Q: The target is a YlxR family protein from an unclassified Mesoplasma.

Target sequence: MGQLTLRKEVVSQTLQPFESLIRVVKTPKDEILIDSTKTIKGRGVYLAPSLEAIRQARKKRLLDKGLKIRIPNHIYDQLEIEVKEHW

Starting binder: QSASSELERLVIRAIQLFQEAQRLGLIQRLSAPALRFARRLQRALGAEAGADDNDAEYKVSLSDSDYDEVAEFIRDLERILRRYERRRRRQ

The predicted pose of the binder on its target:
Amino acid sequence: MGQLTLRKEVVSQTLQPFESLIRVVKTPKDEILIDSTKTIKGRGVYLAPSLEAIRQARKKRLLDKGLKIRIPNHIYDQLEIEVKEHW
Amino acid sequence: QSASSELERLVIRAIQLFQEAQRLGLIQRLSAPALRFARRLQRALGAEAGADDNDAEYKVSLSDSDYDEVAEFIRDLERILRRYERRRRRQ
Repeated sequence: MGQLTLRKEVVSQTLQPFESLIRVVKTPKDEILIDSTKTIKGRGVYLAPSLEAIRQARKKRLLDKGLKIRIPNHIYDQLEIEVKEHW
Repeated sequence: QSASSELERLVIRAIQLFQEAQRLGLIQRLSAPALRFARRLQRALGAEAGADDNDAEYKVSLSDSDYDEVAEFIRDLERILRRYERRRRRQ
């Protein structure tokens, strides 16, 4: 007997395993962070760790909509680096 | 080891197919056994009303005894979605 923990991936809008997704968080102080430990307090959005998902999220402003704040372009650039180096 | 991983993959696929069928309004096309499993998933996945919480956590309990039921559920969903997609392409 096991347990599968899932979160909604913002681009596909499908539930995917928690550990397979990147969390982007807006803290209570409106800081936007890539939450690699998944422990930062705040509103979160989950993204598939792929360049295509990042491209779609950037084009359609999906992180901005999910976090209800304008996401600086350098966050999307940092996500690309995260995928290339850690995923 | 591979049995537990295979069950997880099947459940993930089942959830993805189920969410697509739900979005398209096709759940009522499922067989009676598949509808029972669908209600089990709906309970595990939380909101029946379609809550819009990007940060929501969903937990699904898995047992190796679920394997055949999950596989049959997937086949039923694939049948319904494939039929729907063919009809859309002809329109």

A: All structures and binding outcomes here are computed predictions, not experimental measurements.

Q: The first trial makes the binder substitutions Gln16Arg/Asn54Tyr/Ala56Glu. Is that affinity-enhancing, affinity-reducing or neutral?

A: Neutral, as predicted. Loop residue Asn54 only grazes the target, whereas the larger Tyr54 packs against its Lys8, Val10, Val45 and Gly66 and hydrogen-bonds to its Gln13. The binder's Asp55 loses a hydrogen bond to target Tyr46, which may offset that gain. Arg16 and Glu56 contribute little contact. The starting design remains the incumbent.

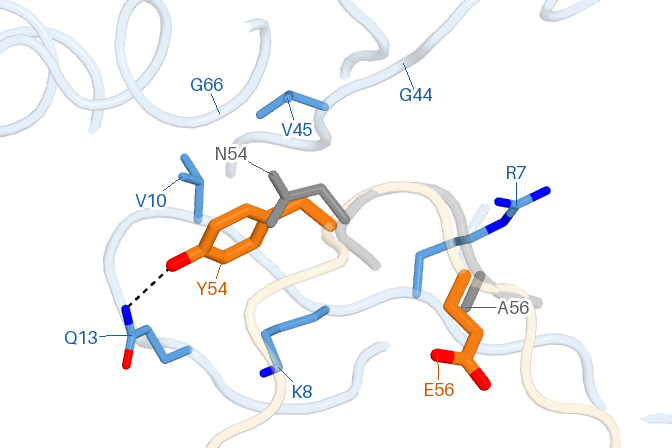
Asn54Tyr and Ala56Glu near target Arg7, Lys8, Val10, Gln13, Val45 and Gly66, with old side chains gray, new ones orange and target residues blue. In every panel, a dashed line is a polar contact in that particular model; a bond that most other predictions lack is treated as absent in the text.

Q: The Glu8Asp/Leu45Ile/Tyr58Glu variant and the incumbent bind about equally. True or false?

A: False; predicted binding is far worse, with no reliable pose, so the variant is dropped. In the incumbent, Tyr58 pairs its strand backbone with target Leu6 and packs against target Leu6 and Leu15. A charged glutamate plausibly suits that hydrophobic patch poorly. But the binder's Leu45 also rests on target Leu15, and its Glu8 brushes target Leu4, so the cause is not isolated.

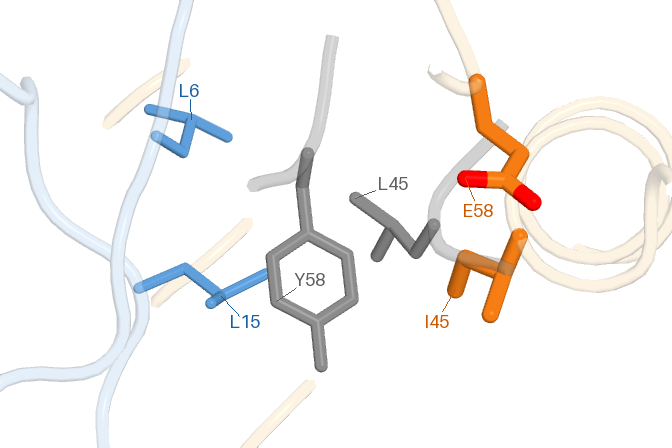
Tyr58Glu and Leu45Ile, laid onto the incumbent's pose, with target Leu6 and Leu15.

Q: Should Ala56Gly/Val60Ala be avoided?

A: Yes, modelled binding drops sharply and no dependable complex emerges, so the incumbent stays. Binder Val60 pairs its backbone with target Leu4, while Ala56 lightly touches target Leu6 and Arg7. Alanine favors strands less than valine, and glycine loosens a loop, so together they may destabilize the pairing segment.

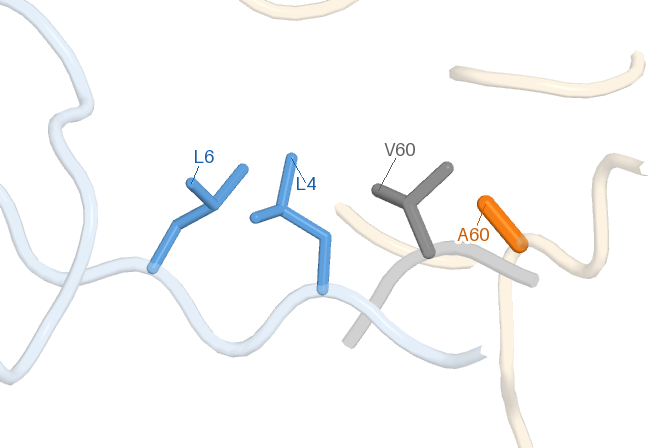
Val60Ala, laid onto the incumbent's pose, with target Leu4 and Leu6.

Q: Does Gln16Arg/Asp55Trp/Ser61Tyr weaken binding?

A: Yes, greatly, in the prediction; the binder has no convincing placement, and the incumbent stands. Its Asp55 forms salt bridges with target Arg7 and Arg23, and hydrogen bonds with Arg7, Tyr46 and the Gly44 backbone. Bulky tryptophan may not fit this polar site. Binder Gln16 and Ser61 are peripheral, although tyrosine at 61 could also interfere.

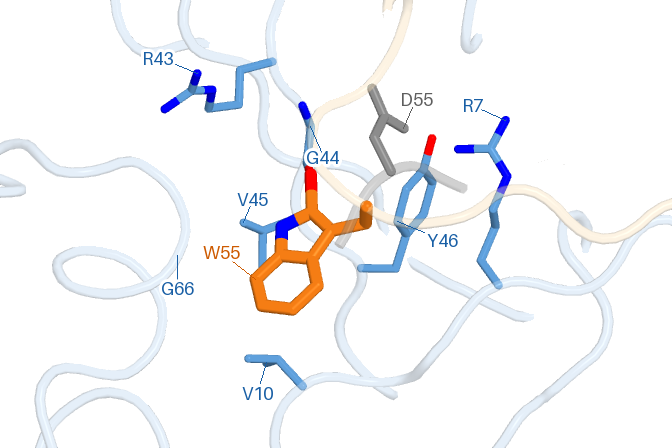
Asp55Trp with target Arg7, Val10, Arg43, Gly44, Val45, Tyr46 and Gly66.

Q: How would you classify Ile12Leu/Glu57Gln?

A: As neutral in predicted affinity, leaving the incumbent in place. On the first helix, Leu12 packs against target Leu4 and Pro17 just as isoleucine does. Gln57 still lies against target Thr5 and Arg7, with a hydrogen bond to Arg7 replacing the salt bridge. The charge at 57 seems dispensable here.

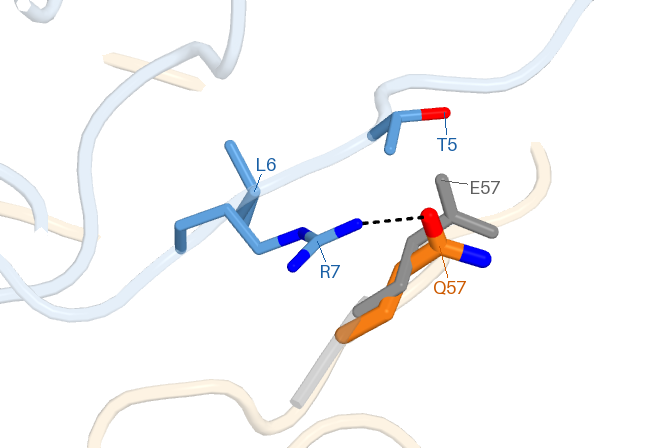
Glu57Gln with target Thr5, Leu6 and Arg7.

Q: Asp55Asn binds about as well as the incumbent. True or false?

A: True, the two are predicted to be about equal, and the incumbent is kept. Asn55 retains hydrogen bonds to target Arg7 and Gly44 but loses the salt bridges and the Tyr46 bond. Meanwhile, binder Asp52 and Asp53 form salt bridges with target Arg43 and Lys8, respectively, which may compensate.

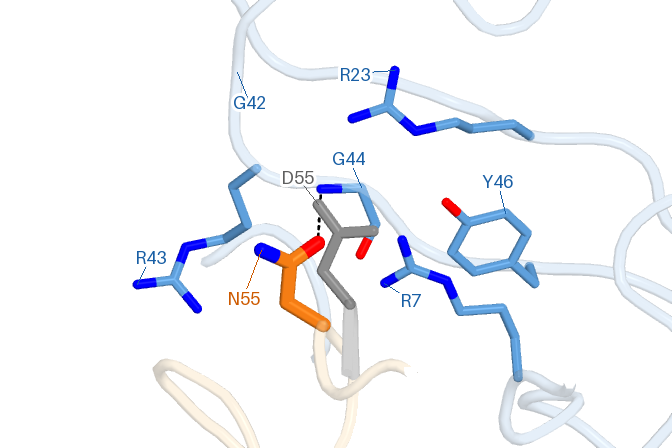
Asp55Asn with target Arg7, Arg23, Gly44 and Tyr46.

Q: Should Ile12Thr/Gln16Met/Val60Leu be avoided?

A: Not necessarily; it is computed to be neutral, though it is not carried forward. The smaller Thr12 keeps target Pro17 but loses Leu4, and Met16 finds no lasting partner. Leu60 preserves the backbone pairing with target Leu4, while binder Gln19 gains packing against target Thr14. Small losses and gains may cancel.

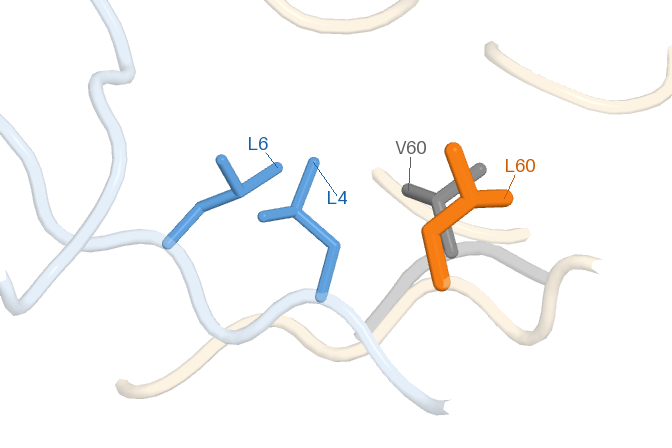
Val60Leu with target Leu4 and Leu6.

Q: Does Val11Ile/Ile15Val/Tyr58Gln weaken binding?

A: Yes, predicted binding falls steeply, without a credible pose, and the variant is discarded. Binder Val11 only skims target Leu4, but Ile15 and Tyr58 both cover target Leu15. Shortening one and replacing the other's ring probably strips that cover. Both Tyr58 replacements fare badly, though neither comes alone.

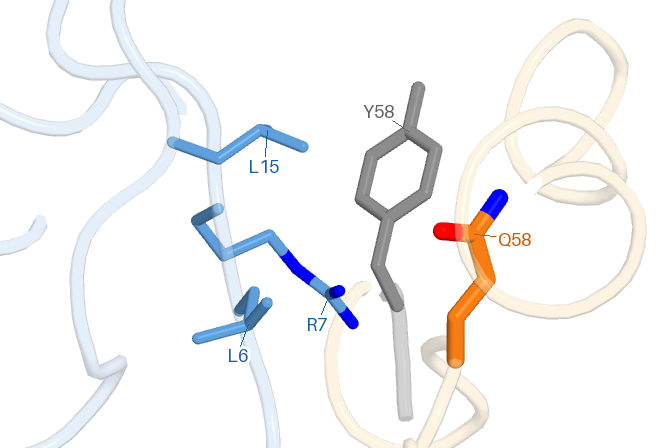
Tyr58Gln with target Leu6, Arg7 and Leu15.

Q: Is Gln19Arg/Asp55Thr/Lys59Glu enhancing, reducing or neutral?

A: Neutral by prediction, so the incumbent holds, but the binder docks differently. Arg19 packs on target Thr14, giving up glutamine's hydrogen bond to the target Leu15 backbone. Thr55 makes no stable contact. Residue 59 moves from target Gln3 to Thr5 and Arg7, where its new carboxylate forms a salt bridge. This says little about tolerance for threonine in the original pose.

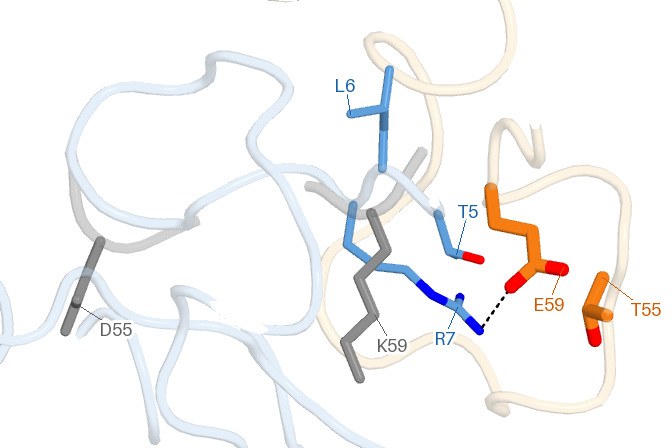
Asp55Thr and Lys59Glu, with the old binder laid onto the new pose, beside target Thr5, Leu6 and Arg7.

Q: Ala56Arg/Leu62Ile/Arg82Gly and the incumbent bind about equally. True or false?

A: False; the variant is predicted to bind better and becomes the incumbent. Ile62, just past the strand, keeps the backbone hydrogen bond to target Gly2 and adds packing against it. Arg56 stays marginal, and residue 82, on the third helix, has no persistent contact before or after. These modest changes do not clearly explain the gain.

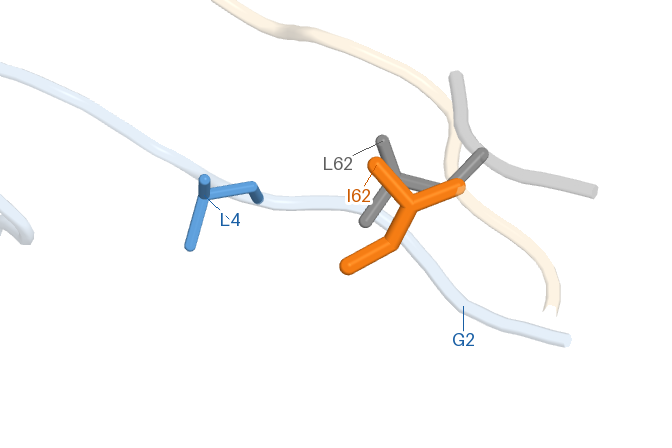
Leu62Ile with target Gly2 and Leu4.

Q: Should Glu8Arg be avoided?

A: No, it boosts predicted binding and is adopted. In the incumbent, Glu8 on the first helix packs against target Leu4. Arginine instead hydrogen-bonds to the target Gln3 backbone and forms a salt bridge with target Glu19. This lone substitution earns the credit, probably because a long, positive side chain complements that acidic residue.

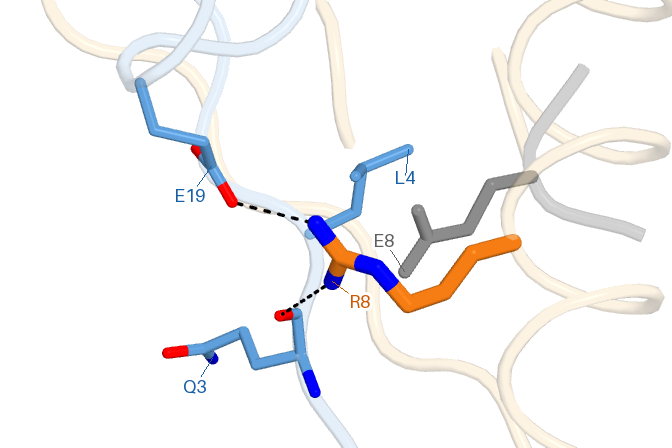
Glu8Arg with target Gln3, Leu4 and Glu19.

Q: Does Ile27Met/Ala51Arg/Asn54Pro/Lys59Thr weaken binding?

A: No, it strengthens modelled binding, and all four are carried forward. Pro54 turns asparagine's glancing contacts into packing against target Val45 and may stiffen the loop. Thr59 touches target Gln3 more lightly than lysine does, but threonine suits a strand. Binder Ile15 gains packing on target Leu6, while positions 27 and 51 have no regular partners. No single substitution can be credited.

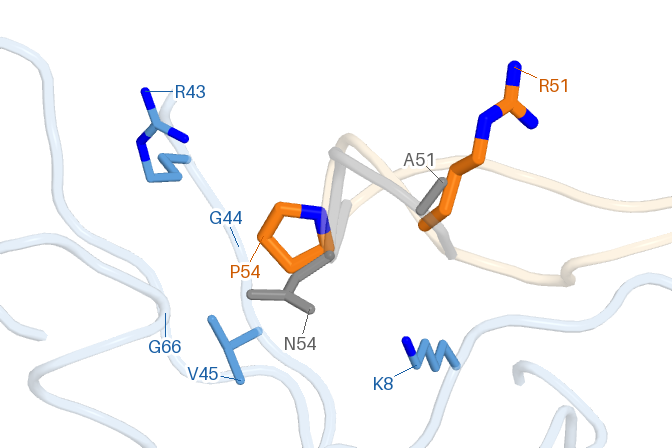
Asn54Pro and Ala51Arg with target Lys8, Arg43, Gly44, Val45 and Gly66.

Q: How would you classify Ile15Ser/Pro54Lys/Arg56His/Val60Ile?

A: As strongly affinity-reducing in the prediction, with no trustworthy pose; the incumbent stays. Small, polar serine probably forfeits Ile15's packing on target Leu6, and lysine replaces the proline resting on target Val45. The substitutions at marginal residue 56 and strand residue 60 look milder but cannot be cleared.

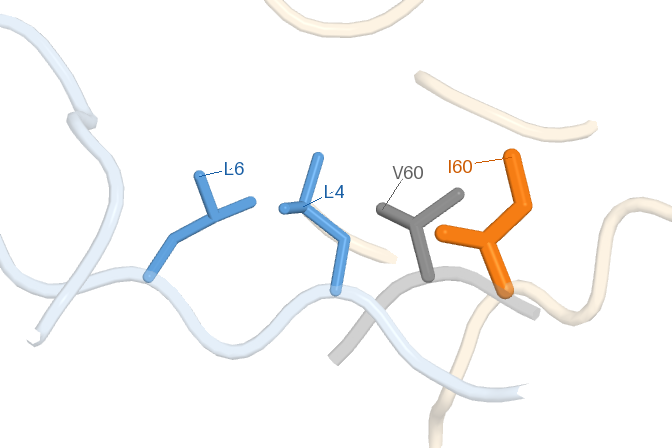
Val60Ile, laid onto the incumbent's pose, with target Leu4 and Leu6.

Q: Gly50Tyr/Asp55Thr/Ser61Leu/Asp64Tyr binds about as well as the incumbent. True or false?

A: False; it is expected to bind far worse, has no settled pose and is set aside. Threonine cannot reproduce Asp55's salt bridges to target Arg7 and Arg23. Yet Thr55 appears earlier in a neutral, differently docked variant, so the added bulk at loop positions 50, 61 and 64 may matter too, despite their scant contact in the incumbent.

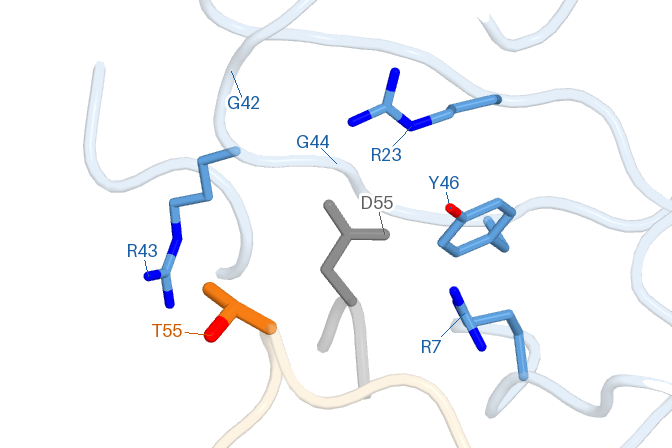
Asp55Thr with target Arg7, Arg23, Gly44 and Tyr46.

Q: Should Ile15Leu/Ala44Gln/Asp52Pro be avoided?

A: No, computed binding improves, making this the incumbent. Binder Leu15 packs on target Leu6 as isoleucine does, and binder Arg8 gains packing on target Leu4. Positions 44 and 52 make no sustained contact. Leucine's preference for helices or proline's rigidity might help, but the contacts leave the cause open.

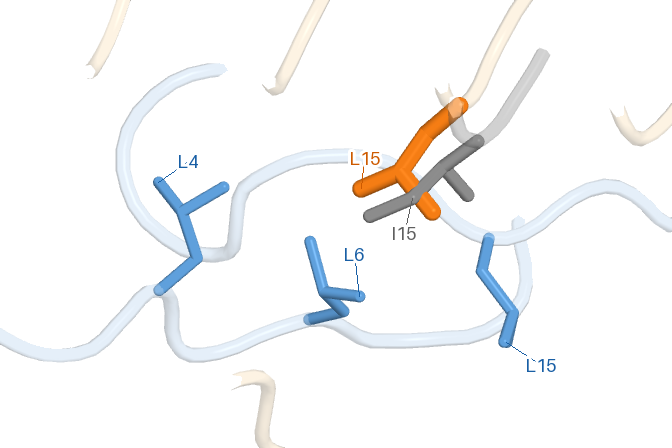
Ile15Leu with target Leu4, Leu6 and Leu15.

Q: Does Arg8Leu/Glu48Ala/Arg56Glu weaken binding?

A: Yes, predicted binding is much weaker, so the incumbent is retained. Leu8 loses arginine's contacts with target Gln3, Leu4 and Glu19, and Ala48 loses a salt bridge to target Lys8. Residue 56 remains at the fringe. Removing charge pairs at separate sites is the likely cause, consistent with the earlier predicted benefit of Arg8.

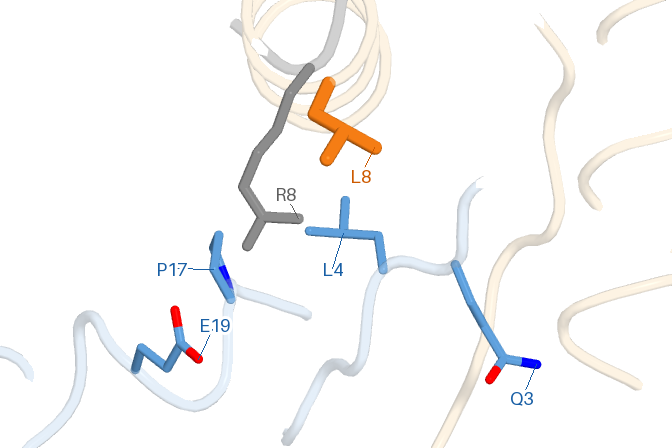
Arg8Leu with target Gln3, Leu4, Pro17 and Glu19.

Q: Is Val60Leu/Ser63Pro enhancing, reducing or neutral?

A: Affinity-enhancing, as modelled, and it becomes the incumbent. Leu60 keeps its backbone pairing with target Leu4 and now packs against it too. Pro63 loses serine's faint contact with target Met1, but binder Leu7 and Val11 gain packing there, and binder Leu15 reaches target Leu15. Binder Arg8 leaves target Leu4, and Ile62 loses its bond to target Gly2. Val60Leu also occurs in a neutral variant, so the gain may depend on Pro63 or other surrounding changes.

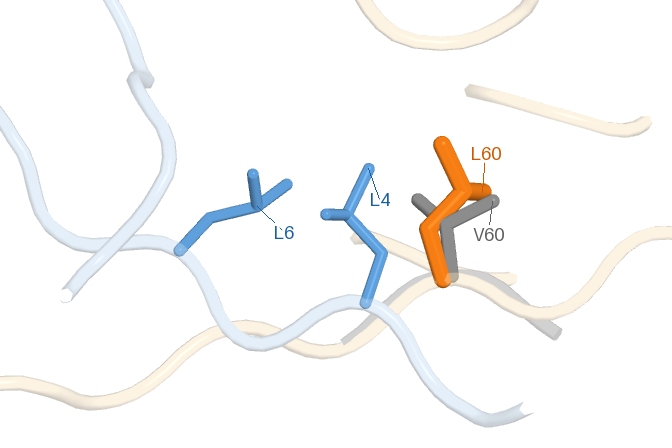
Val60Leu with target Leu4 and Leu6.

Q: Which design is best overall?

A: This last incumbent, which has a confidently modelled interface and is predicted to bind far better than the start.

Final binder: QSASSELRRLVIRALQLFQEAQRLGLMQRLSAPALRFARRLQRQLGAEAGRPDPDREYTLSIPDSDYDEVAEFIRDLERILGRYERRRRRQ

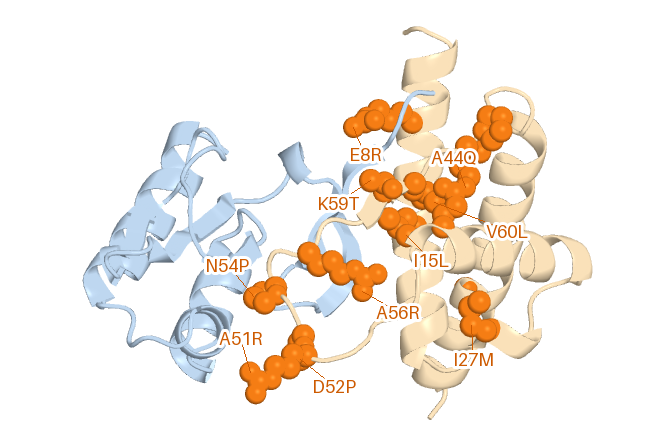
The whole final complex, with the target pale blue, the binder pale orange and side chains that differ from the start as orange spheres.

Q: What does this target want from a binder?

A: The predictions favor a strand that pairs with target Leu4 and Leu6, with tyrosine at binder position 58 and valine or leucine at 60. Around it they favor hydrophobic cover: binder Leu7, Val11 and Ile62 on target Met1, Ile12 on target Leu4 and Pro17, leucines at 15 and 45 on target Leu15, and Pro54 on target Val45.

Polar contacts complete the interface. Binder Arg8 pairing with target Glu19 has the clearest support. Binder Glu48 meets target Lys8, Gln19 bonds to the target Leu15 backbone, and Asp55 and Glu57 engage target Arg7, although either tolerates its amide counterpart in the starting design.

The predictions argue against replacing the ring at 58 with glutamate or glutamine, shrinking 15 or 60, adding bulk at 55 or 61, and removing the charges at 8 and 48 together. Those warnings all come from combined substitutions, so each position's share remains uncertain.